A nanobody against a Bacteroidales N-terminal domain-containing protein

The target is an N-terminal domain-containing protein from Bacteroidales, and its sequence here may cover just one domain.

Target sequence: METTAKKQISERQLSVIREKRNRLKEISAPFKALVKDGEINTINQGLTALYASQGHSDLKTLRQWNEAGKRVKKGEHALLLWGKPKGRKRREQPEDGREVDSLDFFPICFVFSVDQVEDRRA

The site spans two helical stretches, Arg23 to Asp37 and Gly46 to Gln54, along with the loop residues Glu39, Ile40 and Gly55. The binder is a 124-residue nanobody, numbered sequentially along its chain.

Starting nanobody: QVQLVESGGGLVQTGDSLRLSCAASGRLELVYNEGWFRQAPGKERELVAAINLIKGSTYYADFAKGRFTISRDNAKNMLYLRMSSLKPEDTAVYYCAAGRSPRIPTRPEEYNYWGQGTQVTVSS

All structures and binding changes here come from a computer model judging predicted interfaces, and none is measured. Each variant is compared with the baseline, the best design up to that point.

What happens on changing the binder's proline 102 to valine? This CDR3 proline rests against the target's Pro30 and Leu34. The result is a predicted gain, and the variant becomes the baseline. Valine keeps both contacts and adds the target's Phe31, so its branched side chain probably fits this hydrophobic patch more fully. The binder's Arg27 also picks up a hydrogen bond to the target's Gln54.

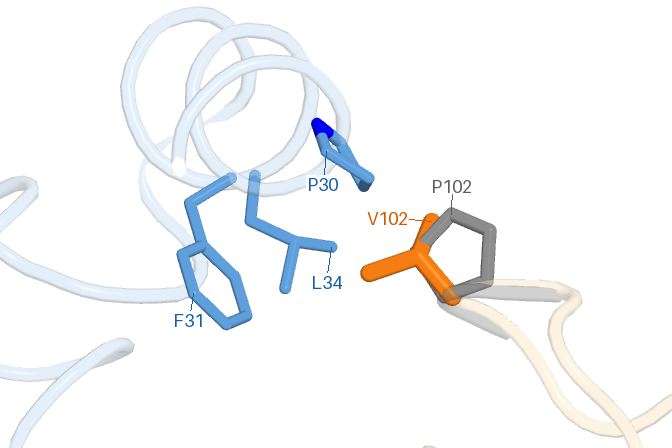
Proline 102 to valine beside Pro30, Phe31 and Leu34, with the old side chain gray, the new one orange and target residues blue. Only one of the repeated predictions is pictured each time, with dashes for its possible hydrogen bonds; only those that persist from model to model count as bonds in the text.

What about the neighboring arginine 103 to lysine? The arginine lies against the target's Leu34 and forms salt bridges with Asp37 and Glu39. A predicted loss follows. Lysine retains only the Glu39 bridge, and the binder's Tyr32 loses contact with the target's Leu50. Arginine's broad guanidinium group likely spans two carboxylates better than a single amine can.

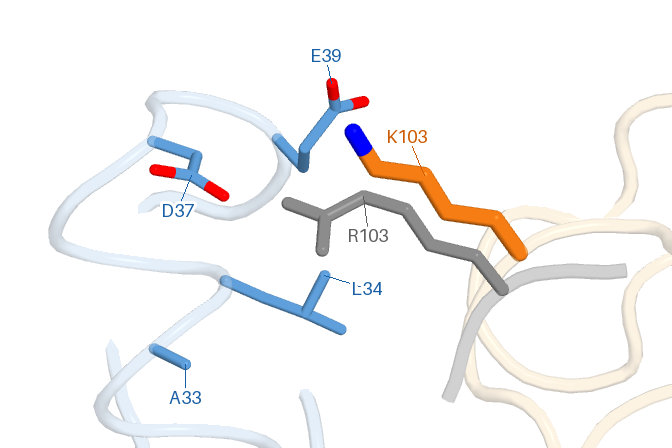
Arginine 103 to lysine, with the target's Ala33, Leu34, Asp37 and Glu39.

How does asparagine 33 to glycine fare? This CDR1 asparagine has no steady contact with the target. The mutation brings a predicted gain and is carried forward. Glycine makes no steady contact either, so the contacts do not explain the result, though extra backbone freedom might help the loop settle.

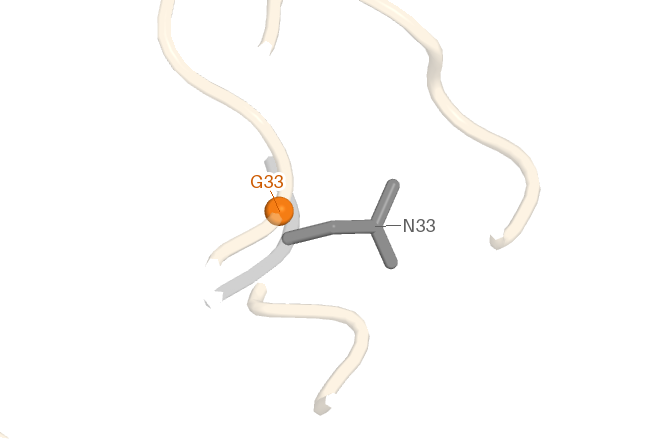
Asparagine 33 to glycine, with no target residue close enough to draw.

What does leucine 30 to phenylalanine do? The CDR1 leucine sits against the target's Glu26 and Ile27. This is a predicted loss. Phenylalanine touches the same residues, so the larger ring finds no new partner, and the contacts leave the decline unexplained.

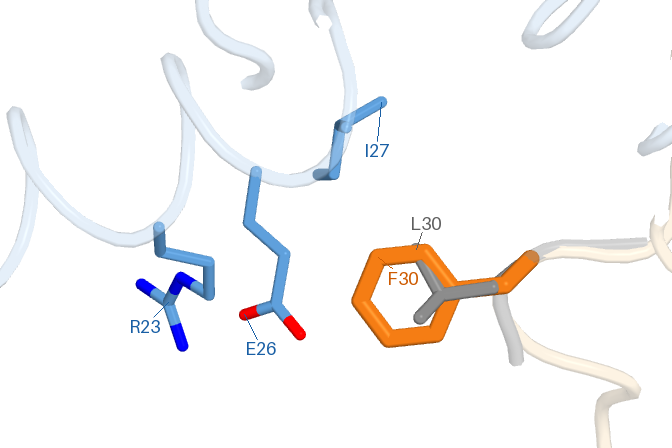
Leucine 30 to phenylalanine, with the target's Arg23, Glu26 and Ile27.

What comes of tyrosine 32 to methionine? This CDR1 tyrosine hydrogen bonds to the backbone of the target's Ile27 and nestles against Pro30, Phe31 and Leu50. The predicted loss is large, and the model can no longer place the nanobody reliably. Flexible methionine lacks both ring and hydroxyl, which probably anchor the loop together.

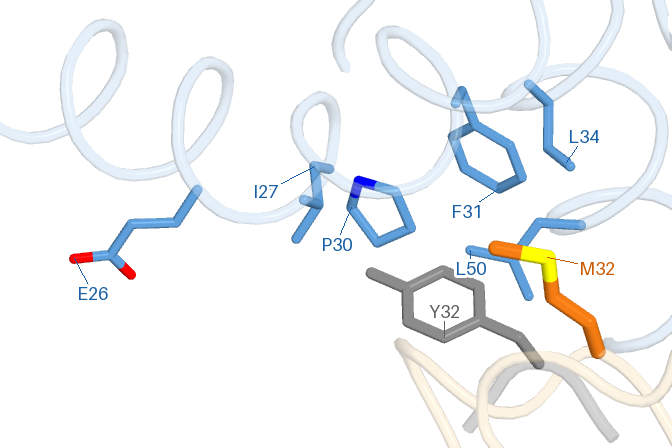
Tyrosine 32 to methionine, with target residues including Ile27, Pro30, Phe31 and Leu50.

How do glutamate 29 to aspartate, leucine 30 to tryptophan and leucine 53 to glutamine fare together? On the target, these binder residues respectively form a salt bridge with Arg23, touch Glu26 and Ile27, and, from CDR2, touch Ser53. The combination gives a large predicted loss. The shorter aspartate only grazes Arg23 and its surroundings, and tryptophan keeps Ile27 alone. New hydrogen bonds, from the glutamine to the target's Ser53 and from the binder's Leu28 backbone to the target's Gln54, evidently do not compensate. No single mutation can be blamed.

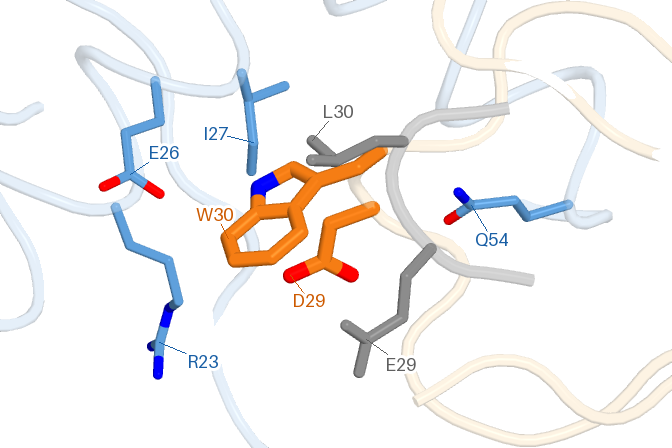
Leucine 30 to tryptophan and glutamate 29 to aspartate, with the target's Arg23, Glu26, Ile27 and Gln54.

What is the effect of valine 102 to tryptophan? The valine contacts the target's Pro30, Phe31 and Leu34. A large predicted loss results, with no dependable binding pose. The bulky indole is probably too big for a patch that accommodates proline or valine.

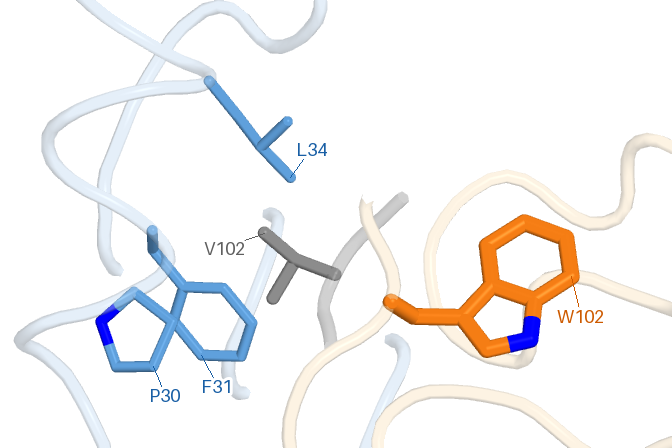
Valine 102 to tryptophan, laid onto the earlier design's pose, with the target's Pro30, Phe31 and Leu34.

What about tyrosine 32 to phenylalanine? The tyrosine bonds to the target's Ile27 backbone and touches Pro30, Phe31 and Leu50. The model gives a predicted loss, milder than with methionine. The ring keeps its packing, but the hydrogen bond disappears, and the binder's Leu30 slips off the target's Glu26. This suggests that both ring and hydroxyl contribute.

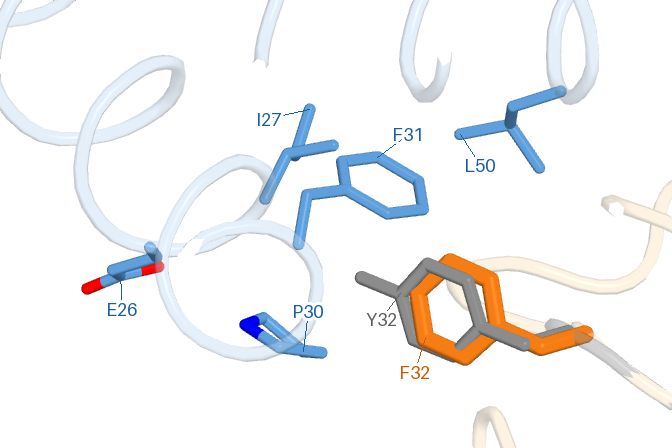
Tyrosine 32 to phenylalanine, with the target's Glu26, Ile27, Pro30, Phe31 and Leu50.

What follows from combining leucine 28 to valine, tyrosine 32 to serine and arginine 103 to phenylalanine? The leucine just brushes the target's Gln54, the tyrosine holds Ile27, Pro30, Phe31 and Leu50, and the arginine engages Leu34, Asp37 and Glu39. The outcome is a large predicted loss, and the docking becomes uncertain. Removing both the tyrosine ring and the arginine charge is a plausible cause, although their shares cannot be separated.

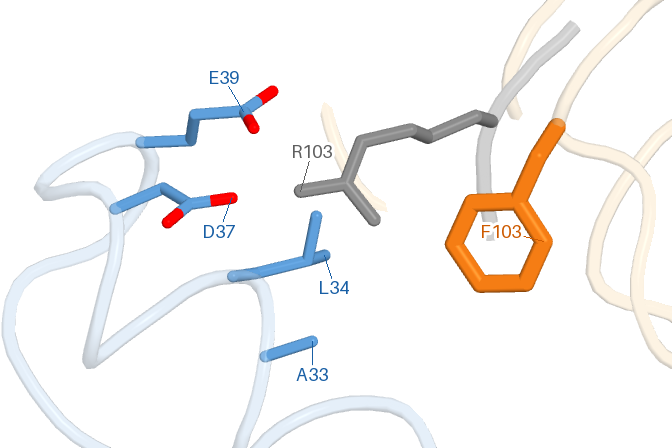
Arginine 103 to phenylalanine, laid onto the earlier design's pose, with the target's Ala33, Leu34, Asp37 and Glu39.

How does the set of leucine 30 to phenylalanine, lysine 55 to leucine and asparagine 112 to aspartate perform? Leucine 30 touches the target's Glu26 and Ile27, the CDR2 lysine packs and forms a salt bridge with Glu39, and the CDR3 asparagine has no steady partner. Together they yield a predicted gain, and all three enter the baseline. Phe30 keeps the same contacts, Asp112 has none that last, and Leu55 trades the salt bridge for packing on the target's Leu34 while still touching Glu39. The binder's Leu28 now packs and hydrogen bonds with the target's Gln54, while its Arg27 nears the like-charged Arg23. Since Phe30 alone was a predicted loss, the benefit probably involves the other mutations, perhaps through Leu55's hydrophobic contact, but neither is isolated.

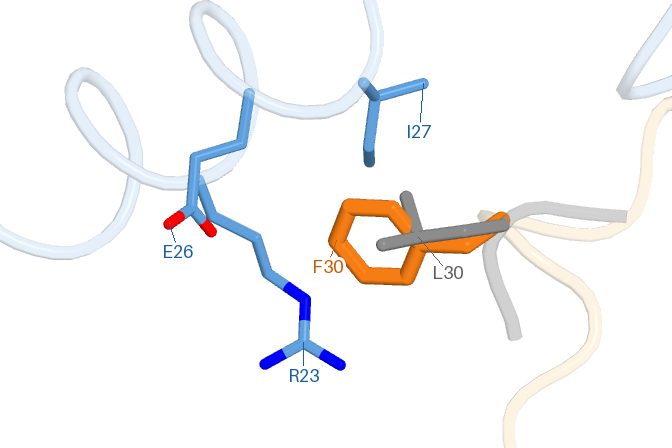
Leucine 30 to phenylalanine, beside the target's Arg23, Glu26 and Ile27.

What happens with glutamate 29 to tyrosine? The glutamate forms a salt bridge with the target's Arg23 and leans on Ile27. Predicted binding is essentially unchanged, so the baseline stays. Tyrosine packs against both residues, which may make up for the missing charge pair.

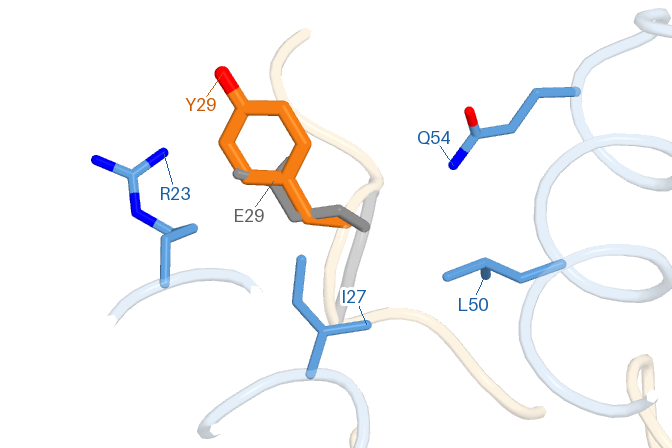
Glutamate 29 to tyrosine, with the target's Arg23, Ile27, Leu50 and Gln54.

What does isoleucine 54 to leucine do? This CDR2 isoleucine sits among the target's Phe31, Leu34, Ala49 and Leu50. The swap causes a large predicted loss and leaves no trustworthy pose. The two side chains are the same size but branch differently, so this pocket appears to select for shape.

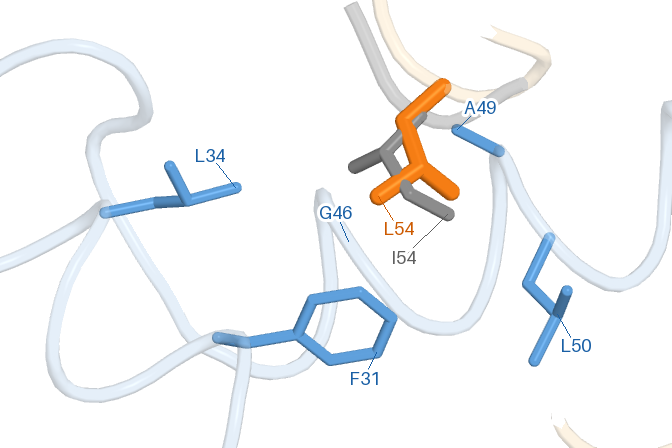
Isoleucine 54 to leucine, with the target's Phe31, Leu34, Gly46, Ala49 and Leu50.

How does leucine 55 to arginine fare? The leucine touches the target's Leu34 and Glu39. Here the model shows a large predicted loss. Arginine forms a salt bridge with Glu39, as the original lysine did, but gives up Leu34. The binder's Leu28 and Glu29 also lose packing contacts, and its Arg27 moves away from the target's Arg23. Hydrophobic contact seems to be worth more here than an exposed charge pair.

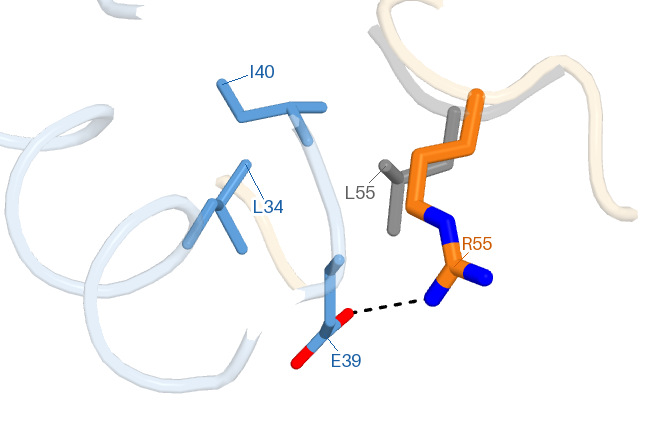
Leucine 55 to arginine, with the target's Leu34, Glu39 and Ile40.

What about phenylalanine 30 to alanine? The ring lies against the target's Glu26 and Ile27. There is no clear predicted gain or loss, and phenylalanine stays. Alanine keeps only Ile27, while the binder's Leu28 lets go of the target's Gln54 and its Glu29 leaves Ile27. These contacts apparently contribute little.

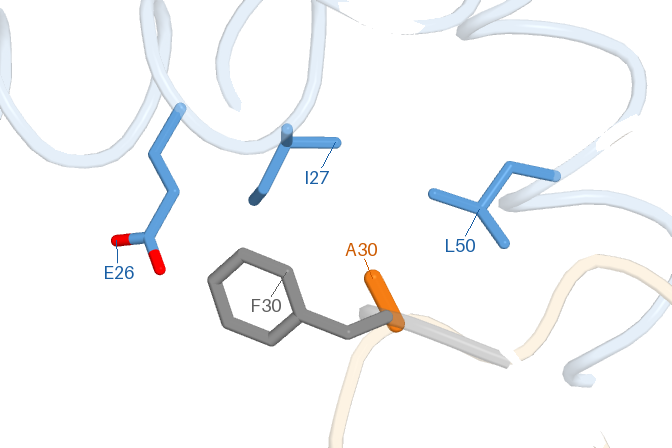
Phenylalanine 30 to alanine, with the target's Glu26, Ile27 and Leu50.

What comes of tyrosine 32 to lysine, leucine 55 to isoleucine and valine 102 to tyrosine together? On the target, the tyrosine holds Ile27, Pro30, Phe31 and Leu50, the leucine touches Leu34 and Glu39, and the valine meets Pro30, Phe31 and Leu34. A large predicted loss ensues, with no convincing placement. Losing the ring at 32 and adding bulk at 102 both echo earlier setbacks, so the isoleucine cannot be judged.

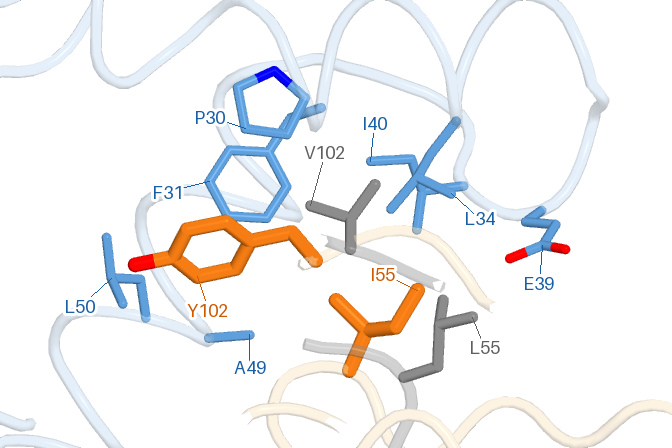
Valine 102 to tyrosine and leucine 55 to isoleucine, with target residues including Pro30, Phe31, Leu34 and Glu39.

What is the effect of leucine 28 to valine? This CDR1 leucine packs against the target's Gln54 and hydrogen bonds to it through its backbone. Predicted binding holds about level, and leucine is retained. Valine preserves both interactions, probably because a backbone bond depends little on the side chain.

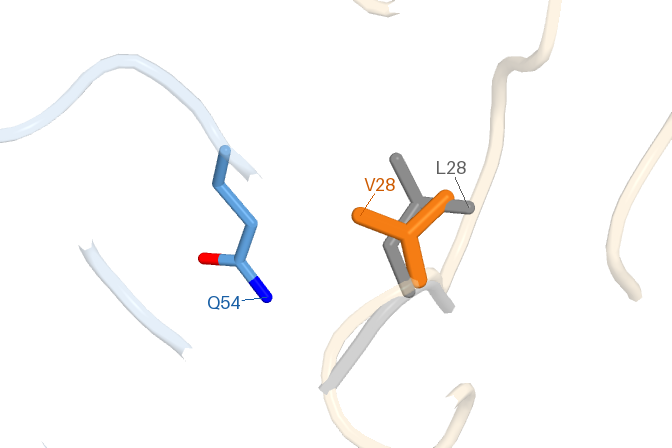
Leucine 28 to valine, beside the target's Gln54.

The best design overall carries Phe30, Gly33, Leu55, Val102 and Asp112. It shows a large predicted gain over the start, with a confidently modelled interface.

Final nanobody: QVQLVESGGGLVQTGDSLRLSCAASGRLEFVYGEGWFRQAPGKERELVAAINLILGSTYYADFAKGRFTISRDNAKNMLYLRMSSLKPEDTAVYYCAAGRSVRIPTRPEEYDYWGQGTQVTVSS

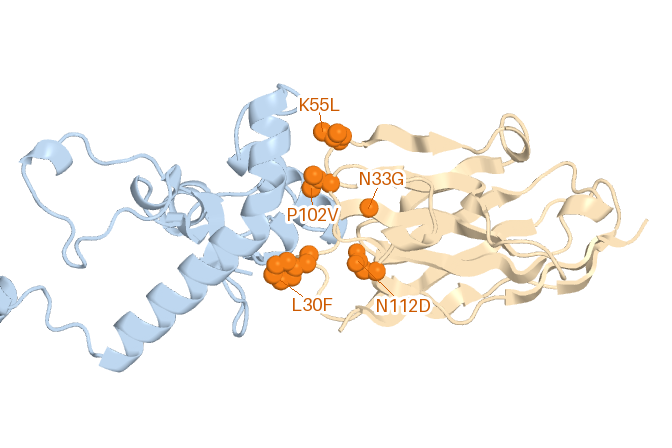
The whole final complex, with the target pale blue, the binder pale orange and side chains that differ from the start as orange spheres.

For this target, the predictions favor a close fit to the hydrophobic surface formed by Pro30, Phe31, Leu34, Ala49 and Leu50. The binder does best with tyrosine at 32, supplying a ring and a hydrogen bond, isoleucine at 54 and compact valine at 102. Arginine at 103 pairs with the target's Asp37 and Glu39, while leucine is preferred to arginine at 55. Glycine at 33 is favored for unclear reasons. The binder's framework Arg72 and Asn74 bond to the target's backbone around Ala52 and Ser53, but go untested.

Binder positions 28 to 30 tolerate some variation. The predictions argue against replacing Tyr32, reshaping Ile54, putting a large aromatic at 102, or trading hydrophobic contact at 55 for a salt bridge.